# Designing a minibinder against a Ruficoccus DUF3168 protein

How do you cover a greasy patch of β-sheet when its border carries negative charge? That is the problem at this site on a DUF3168 domain-containing protein from Ruficoccus. Burying nonpolar side chains is generally favorable, but pulling water away from a carboxylate has a cost unless a polar partner replaces it.

Target sequence, possibly a single domain of the protein: MKLSEVIPAVTAQLRTDAFLVELEIIANISADHNRRLESALKEKGLCLVLVQSSGSAPKADSPRLLLHNEVVVSVLENPTQNKTGENALQVAERVLEVLHQASWATERGLRHVLQVDTPAYEAGPLDSGLILYFCNFQVKTIQP

Starting binder, 70 residues: SIKELNKRAFEEMKREYPDPGDPLYQQAKAAFEGFEKAPGSIATQLEFATRRNIYVKHYDRKMRRLGLLQ

In silico complex, binder last:
Amino acid sequence: MKLSEVIPAVTAQLRTDAFLVELEIIANISADHNRRLESALKEKGLCLVLVQSSGSAPKADSPRLLLHNEVVVSVLENPTQNKTGENALQVAERVLEVLHQASWATERGLRHVLQVDTPAYEAGPLDSGLILYFCNFQVKTIQP
Amino acid sequence: SIKELNKRAFEEMKREYPDPGDPLYQQAKAAFEGFEKAPGSIATQLEFATRRNIYVKHYDRKMRRLGLLQ
């Protein structure tokens, strides 16, 4: 799996959930990030934001490029706008359950497996009245 | 206020996680500077919260691997 395919693969996995499929999911590189974020929170009161933050090479002498990629899925909620029936913590739990051990086939029987990281989730600060949870994951990738 | 919270969080990051040579530190610093320019924006608040969180976890993991933290 190419590095540019990680966020799309995680997005597709999130959209397999009947609740999460209805939410706006934003990749952090998007030029319209601010407009989409504000629009999603106004419209549904919930939004997911995905970041692929780093890739480290744990074995520099490997003949193939093996990378340990960090992926963060942020859950944002505006509780006064959220009429979906699920709050930010419930949505974060869905994200953890949907993504934990999600895997993608690769060449010759190898699988890229997404694993919940430590800490699995944590709150983050936003302006008053907004709620943020980070859901933390890692995935090992090997270049073809 | 979010301005006070994020200023304290950034000062704590500099004090407790001092690795300015790390690109993730510089990303968190740049995100804080963006927040300072537009502190009422949800997007700048999220960016700083996200980049700080990523850097702090990376720092802790790196220091534990090197045997410099418990």

The binder lays its helix 3 across the sheet, while helix 1 meets a neighboring target loop. Each new design is made from the best design so far and compared with it. All structures and outcomes here are computational predictions, untested by experiment.

## The tip of helix 1

With I2T, the binder is predicted to bind about as well as before. Isoleucine rests against the target's L126 and D127, whereas the smaller, more polar threonine only grazes D127. That packing seems to contribute little, although small contact shifts along helix 3 could mask a loss. The starting design stays.

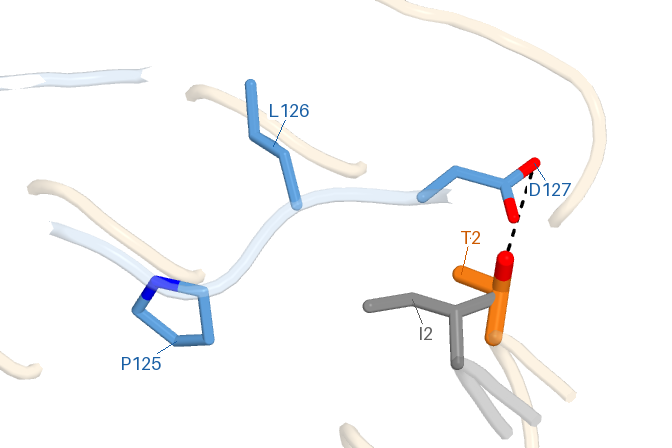
I2T near target P125, L126 and D127, with the old side chain gray, the new one orange and target residues blue. Dashes in these pictures mark polar contacts in a single prediction; a bond that most other predictions lack is treated as absent in the text.

## Helix 3 across the sheet

The pair L46Y and K57M is predicted to bind much worse. Originally, the binder's L46 sits among target V49, L76 and L132, and its K57 lies against target P119 and hydrogen bonds to N136. The altered binder has no reliable modelled placement, so there are no new contacts to inspect. Crowding by tyrosine and loss of the lysine's charge are both plausible, and this design cannot separate them.

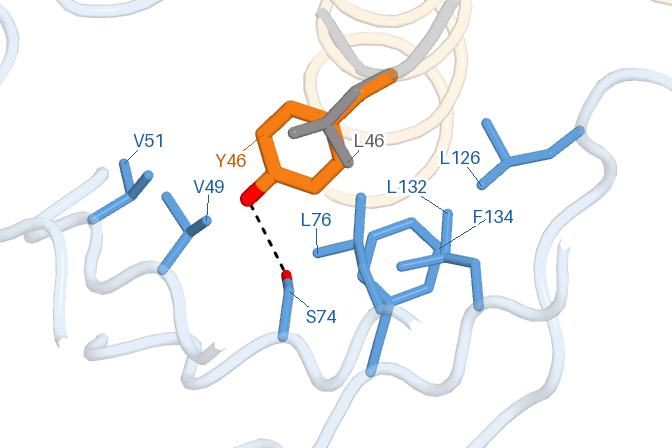
L46Y with target V49, L76, L132 and F134.

L46I on its own also makes predicted binding much worse. Isoleucine keeps target L76 and reaches I29, but loses V49 and L132. The two side chains are equal in size and similarly hydrophobic, which points to shape: isoleucine branches right beside the backbone and probably cannot fill the space that leucine does.

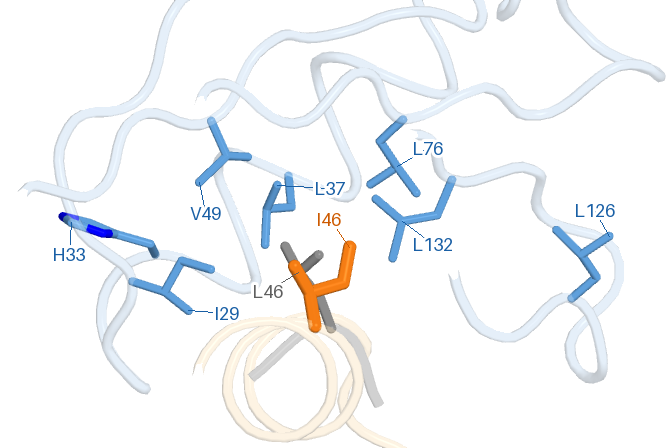
L46I among target I29, V49, L76 and L132.

R51N leaves predicted binding essentially unchanged. The binder's arginine only brushes target V51, and asparagine makes no lasting contact. This position appears peripheral, and the change is not kept.

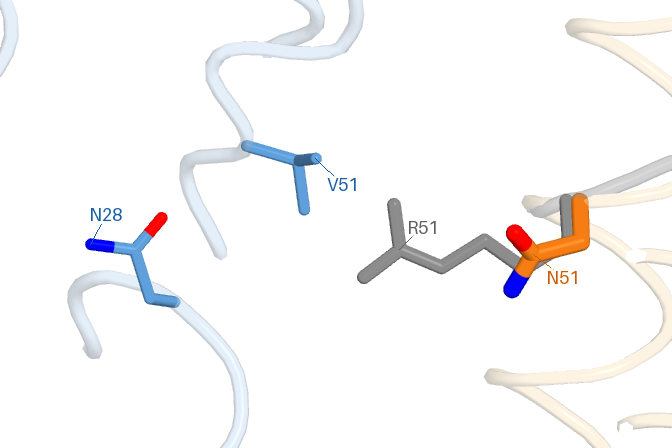
R51N beside target N28 and V51.

The K57R design is predicted to bind better. Arginine preserves the lysine's contacts with target P119 and N136, including the hydrogen bond, and adds salt bridges to E70 and D117. Its longer reach and broad guanidinium group likely suit this cluster of acceptors. Elsewhere, binder A49 settles against target F134 and binder T50 against target V51, while binder R61 gives up a hydrogen bond to the backbone of target T118. This becomes the best design so far.

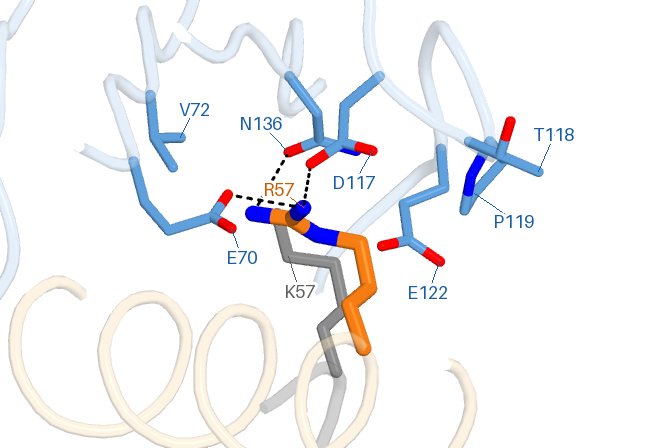
K57R with target E70, D117, P119 and N136.

Shortening an acid with E47D is predicted to make binding worse. The binder's glutamate leans on target I29, which aspartate, a methylene shorter, hardly reaches. The new A49 and T50 contacts with the sheet disappear too. Charge is unchanged, so reduced reach or aspartate's poorer helix propensity may be responsible.

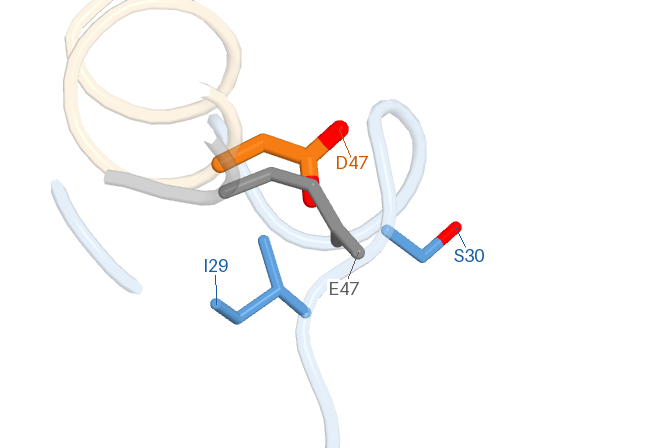
E47D next to target I29 and S30.

Together, R51E and R61K yield a design predicted to bind worse. Binder position 51 loses its faint touch on target V51, while lysine at 61 still forms salt bridges with target E70 and D117. The contacts offer little explanation. Lysine may pair less well than arginine, or the charge reversal may be unwelcome near an acidic surface, but neither change is isolated.

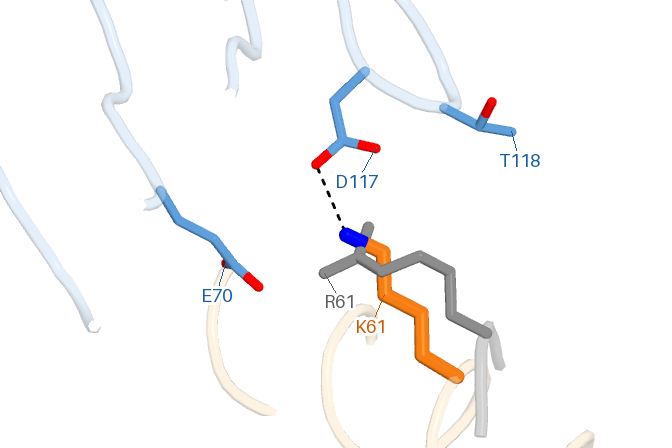
R61K facing target E70, D117 and T118.

L46I comes up again, now with R57 present, and is again predicted to bind much worse. Here leucine touches target I29, V49, L76 and L132. Isoleucine retains only L76 of these and picks up L126, and binder T50 also slips off I29. Losing V49 and L132 in both backgrounds strengthens the case for shape.

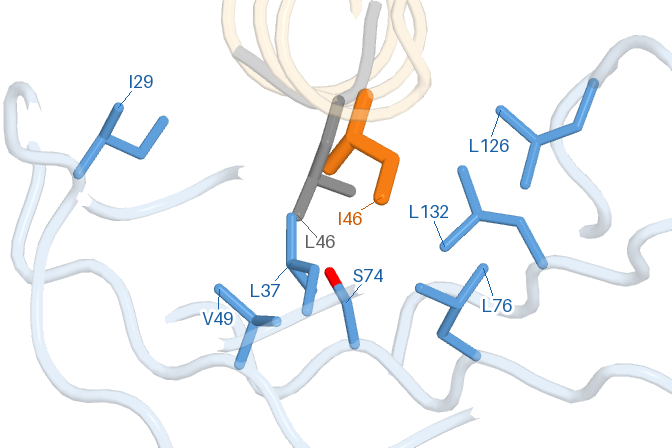
L46I with target I29, V49, L76, L126 and L132.

## The start of helix 3 and the I29 edge

For A43I, the prediction is worse binding. Alanine sits close to target N34, which hydrogen bonds to its backbone. Isoleucine adds contact with target I29, but that hydrogen bond disappears, as do those from binder S41 and the I42 backbone to N34. Further along, binder R57 loses its hydrogen bond to target N136. The extra bulk probably prevents the close approach these bonds need.

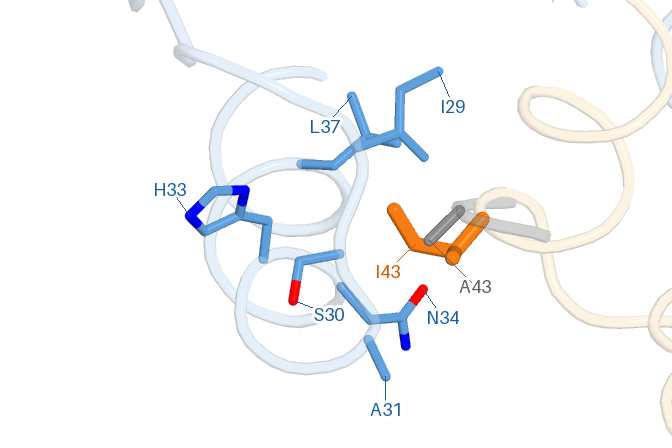
A43I near target I29 and N34.

The binder carrying T50A is predicted to bind much worse. Threonine, in the middle of helix 3, fits against target I29 and V51. Alanine loses both and touches F134 instead, and binder R57 comes away from target P119. Although alanine favors helices, it seems too small to fill this part of the interface.

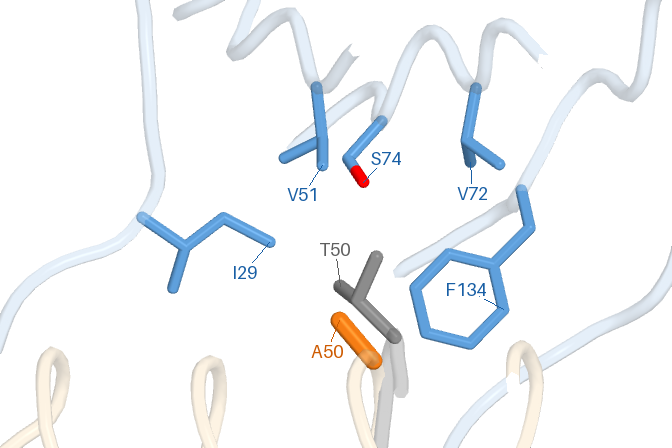
T50A with target I29, V51 and F134.

E47H likewise gives much worse predicted binding. Histidine still lies against target I29, so touching that residue is not enough. Binder I42 and A43 gain contacts with target L41 and A31, while binder A49 leaves target F134 and T50 leaves target V51. Aspartate at 47 caused the same losses, suggesting that both replacements alter how the helix sits.

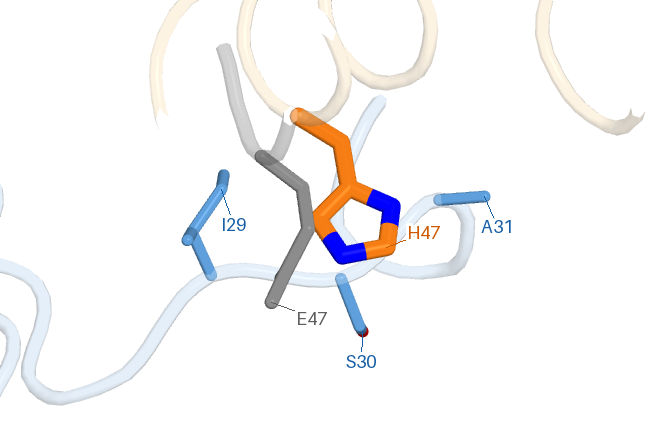
E47H beside target I29, S30 and A31.

## Helix 1 and a binder loop

Combining L5E with A38D produces a design predicted to bind better. Neither original residue has a steady contact with the target. Glutamate at 5, in helix 1, now rests on target P125, while aspartate at 38, in a binder loop, stays clear. The new packing could help, as could an effect on the binder's own fold, so the credit belongs to the pair. Both changes join K57R in the best design so far.

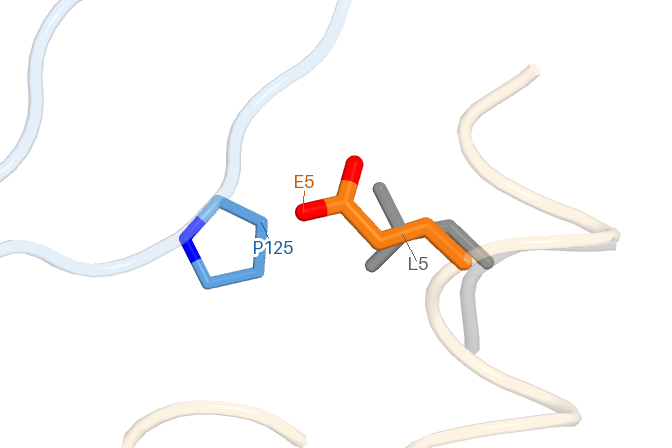
L5E beside target P125.

## The acidic end of the site

Binding is predicted to be much worse with R57M. Methionine still lies against target P119 and N136, but cannot make arginine's salt bridges to E70 and D117, and the hydrogen bond to N136 is gone. Since the packing survives, the polar head group is likely what matters.

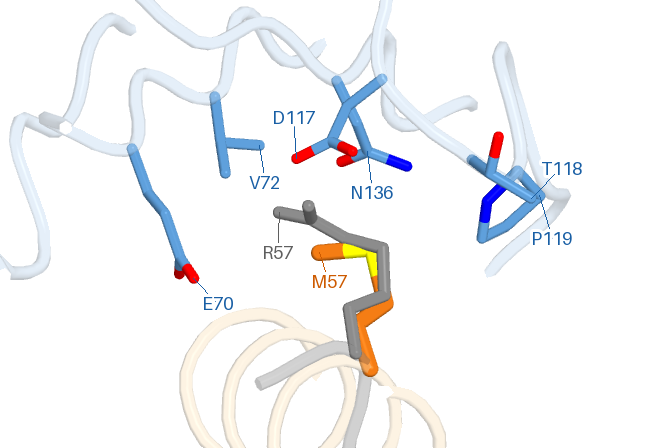
R57M with target E70, D117, P119 and N136.

R57L, too, is predicted to bind much worse. Of arginine's target partners, leucine keeps only P119, and the contacts of binder A49 and T50 with the sheet rearrange. The series at 57 is consistent with a need for positive charge: arginine does best, lysine follows, and the nonpolar replacements fare poorly.

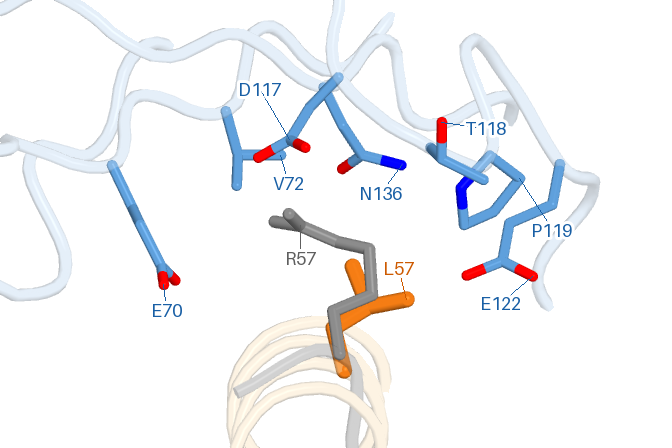
R57L with target E70, D117, P119 and N136.

A turn earlier in the helix, N53R is predicted to bind much worse. The binder's asparagine rests on target F134. Arginine keeps that contact and adds a salt bridge to E122 and a hydrogen bond to N136, which looks attractive. However, binder A49, I54 and R57 lose their packing on target F134, V72 and P119, respectively. Accommodating the long side chain probably costs its neighbors more than the new bonds return.

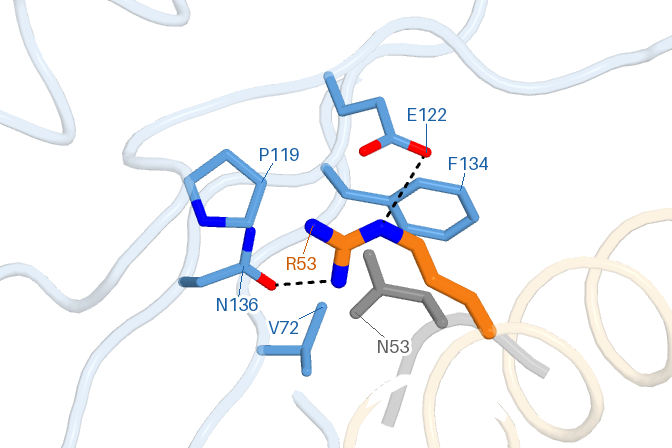
N53R among target V72, E122, F134 and N136.

## Around the target's P125 loop

A9N, in helix 1, is predicted to bind better. Alanine has no regular target contact, and asparagine only skims target P125, although binder A49 now also packs against that proline. Such light contacts do not fully explain the gain, which may come from a subtle repositioning of the helices. N9 is carried forward in the best design so far.

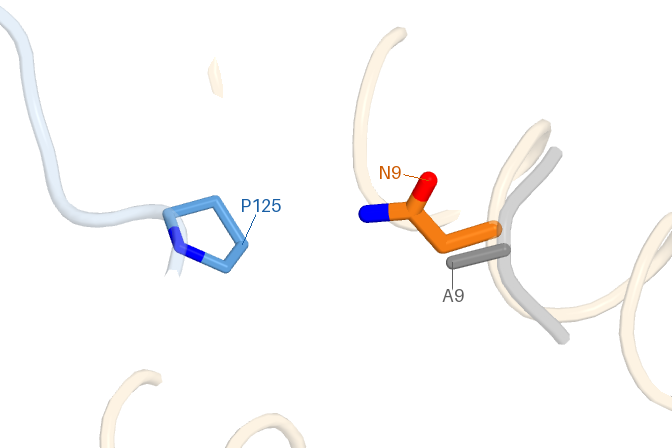
A9N near target P125.

With A49M, predicted binding is about the same. Methionine touches target P125 and F134, just as alanine does. Binder L46 gains contact with F134 and R57 pairs with target E122, but binder Q45 and N53 lose their packing on target D127 and F134. There is apparently room for a longer side chain, with gains and losses cancelling, and alanine stays.

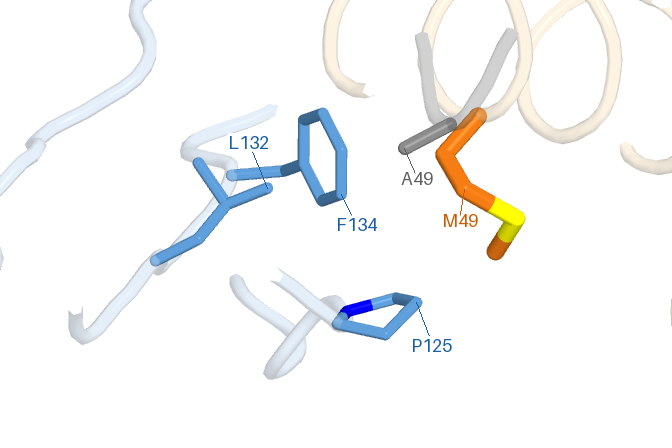
A49M with target P125, L132 and F134.

The design with E47A and A49L is predicted to bind worse. Alanine at 47 still touches target I29, and leucine at 49 still meets P125 and F134. The surrounding shifts resemble those with methionine, but binder N53 also hydrogen bonds to target E122 and R57 loses its salt bridge to D117. Other replacements of E47 fare poorly, making it a suspect, though leucine's branched shape could equally be responsible.

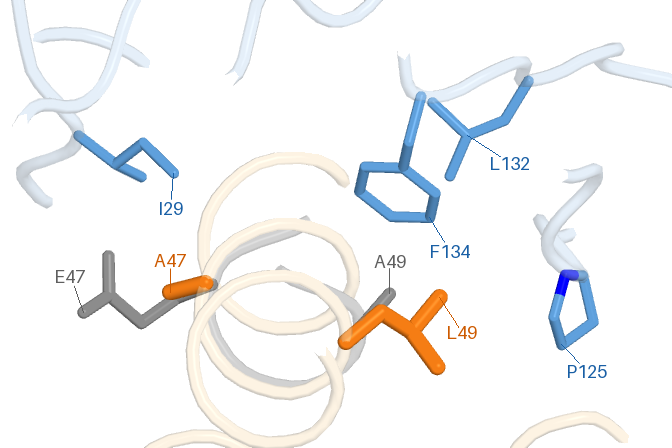
A49L and E47A with target I29, P125 and F134.

Back in helix 1, N6D is predicted to bind much worse. The neutral asparagine lightly touches target P125, whereas aspartate puts a negative charge close to target D127. Binder I2 loses contact with target P125 and L126, and binder E5 with P125, consistent with repulsion pushing the helix off the loop. An acid is accepted next door at position 5, so the exact placement of the charge seems to matter.

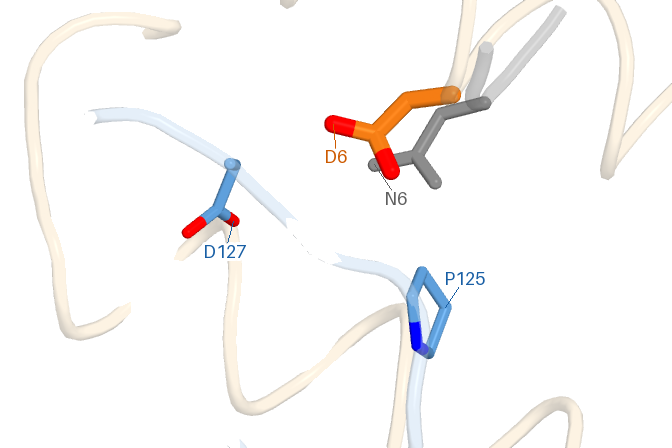
N6D near target P125 and D127.

## What this target wants from a binder

The best design overall carries L5E, A9N, A38D and K57R. It is predicted to bind much better than the starting design, with a confidently modelled interface.

Final sequence: SIKEENKRNFEEMKREYPDPGDPLYQQAKAAFEGFEKDPGSIATQLEFATRRNIYVRHYDRKMRRLGLLQ

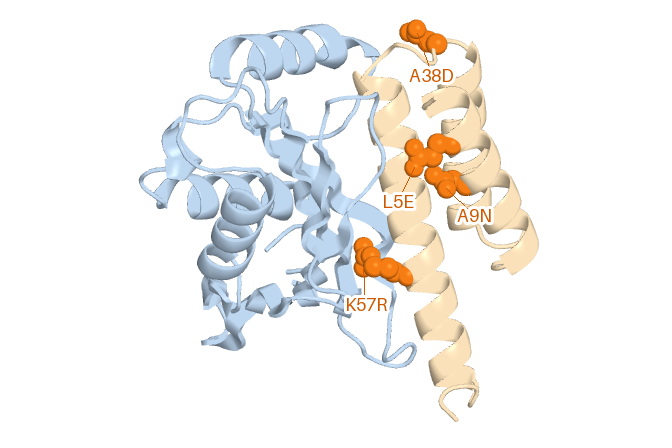
The final complex, with the target pale blue, the binder pale orange and side chains that differ from the start as orange spheres.

The predictions favor a closely fitted helix 3. At its center, they prefer leucine at binder position 46, against target I29, V49, L76 and L132, and threonine at 50, against target I29 and V51. At its start, a small residue at 43 leaves room for hydrogen bonds to target N34, and glutamate is the best option tried at 47. At the far end, arginine at 57 complements target E70, D117 and N136, with R61 sharing the acids.

In helix 1, the predictions favor N9 and a neutral residue at 6, along with E5 when paired with D38 in the loop. Binder positions 2, 49 and 51 tolerate threonine, methionine and asparagine, respectively, without a predicted gain.

The changes to avoid, on these predictions, are isoleucine at 43 or 46, alanine at 50, arginine at 53, a nonpolar residue at 57, and an acid at 6 facing target D127.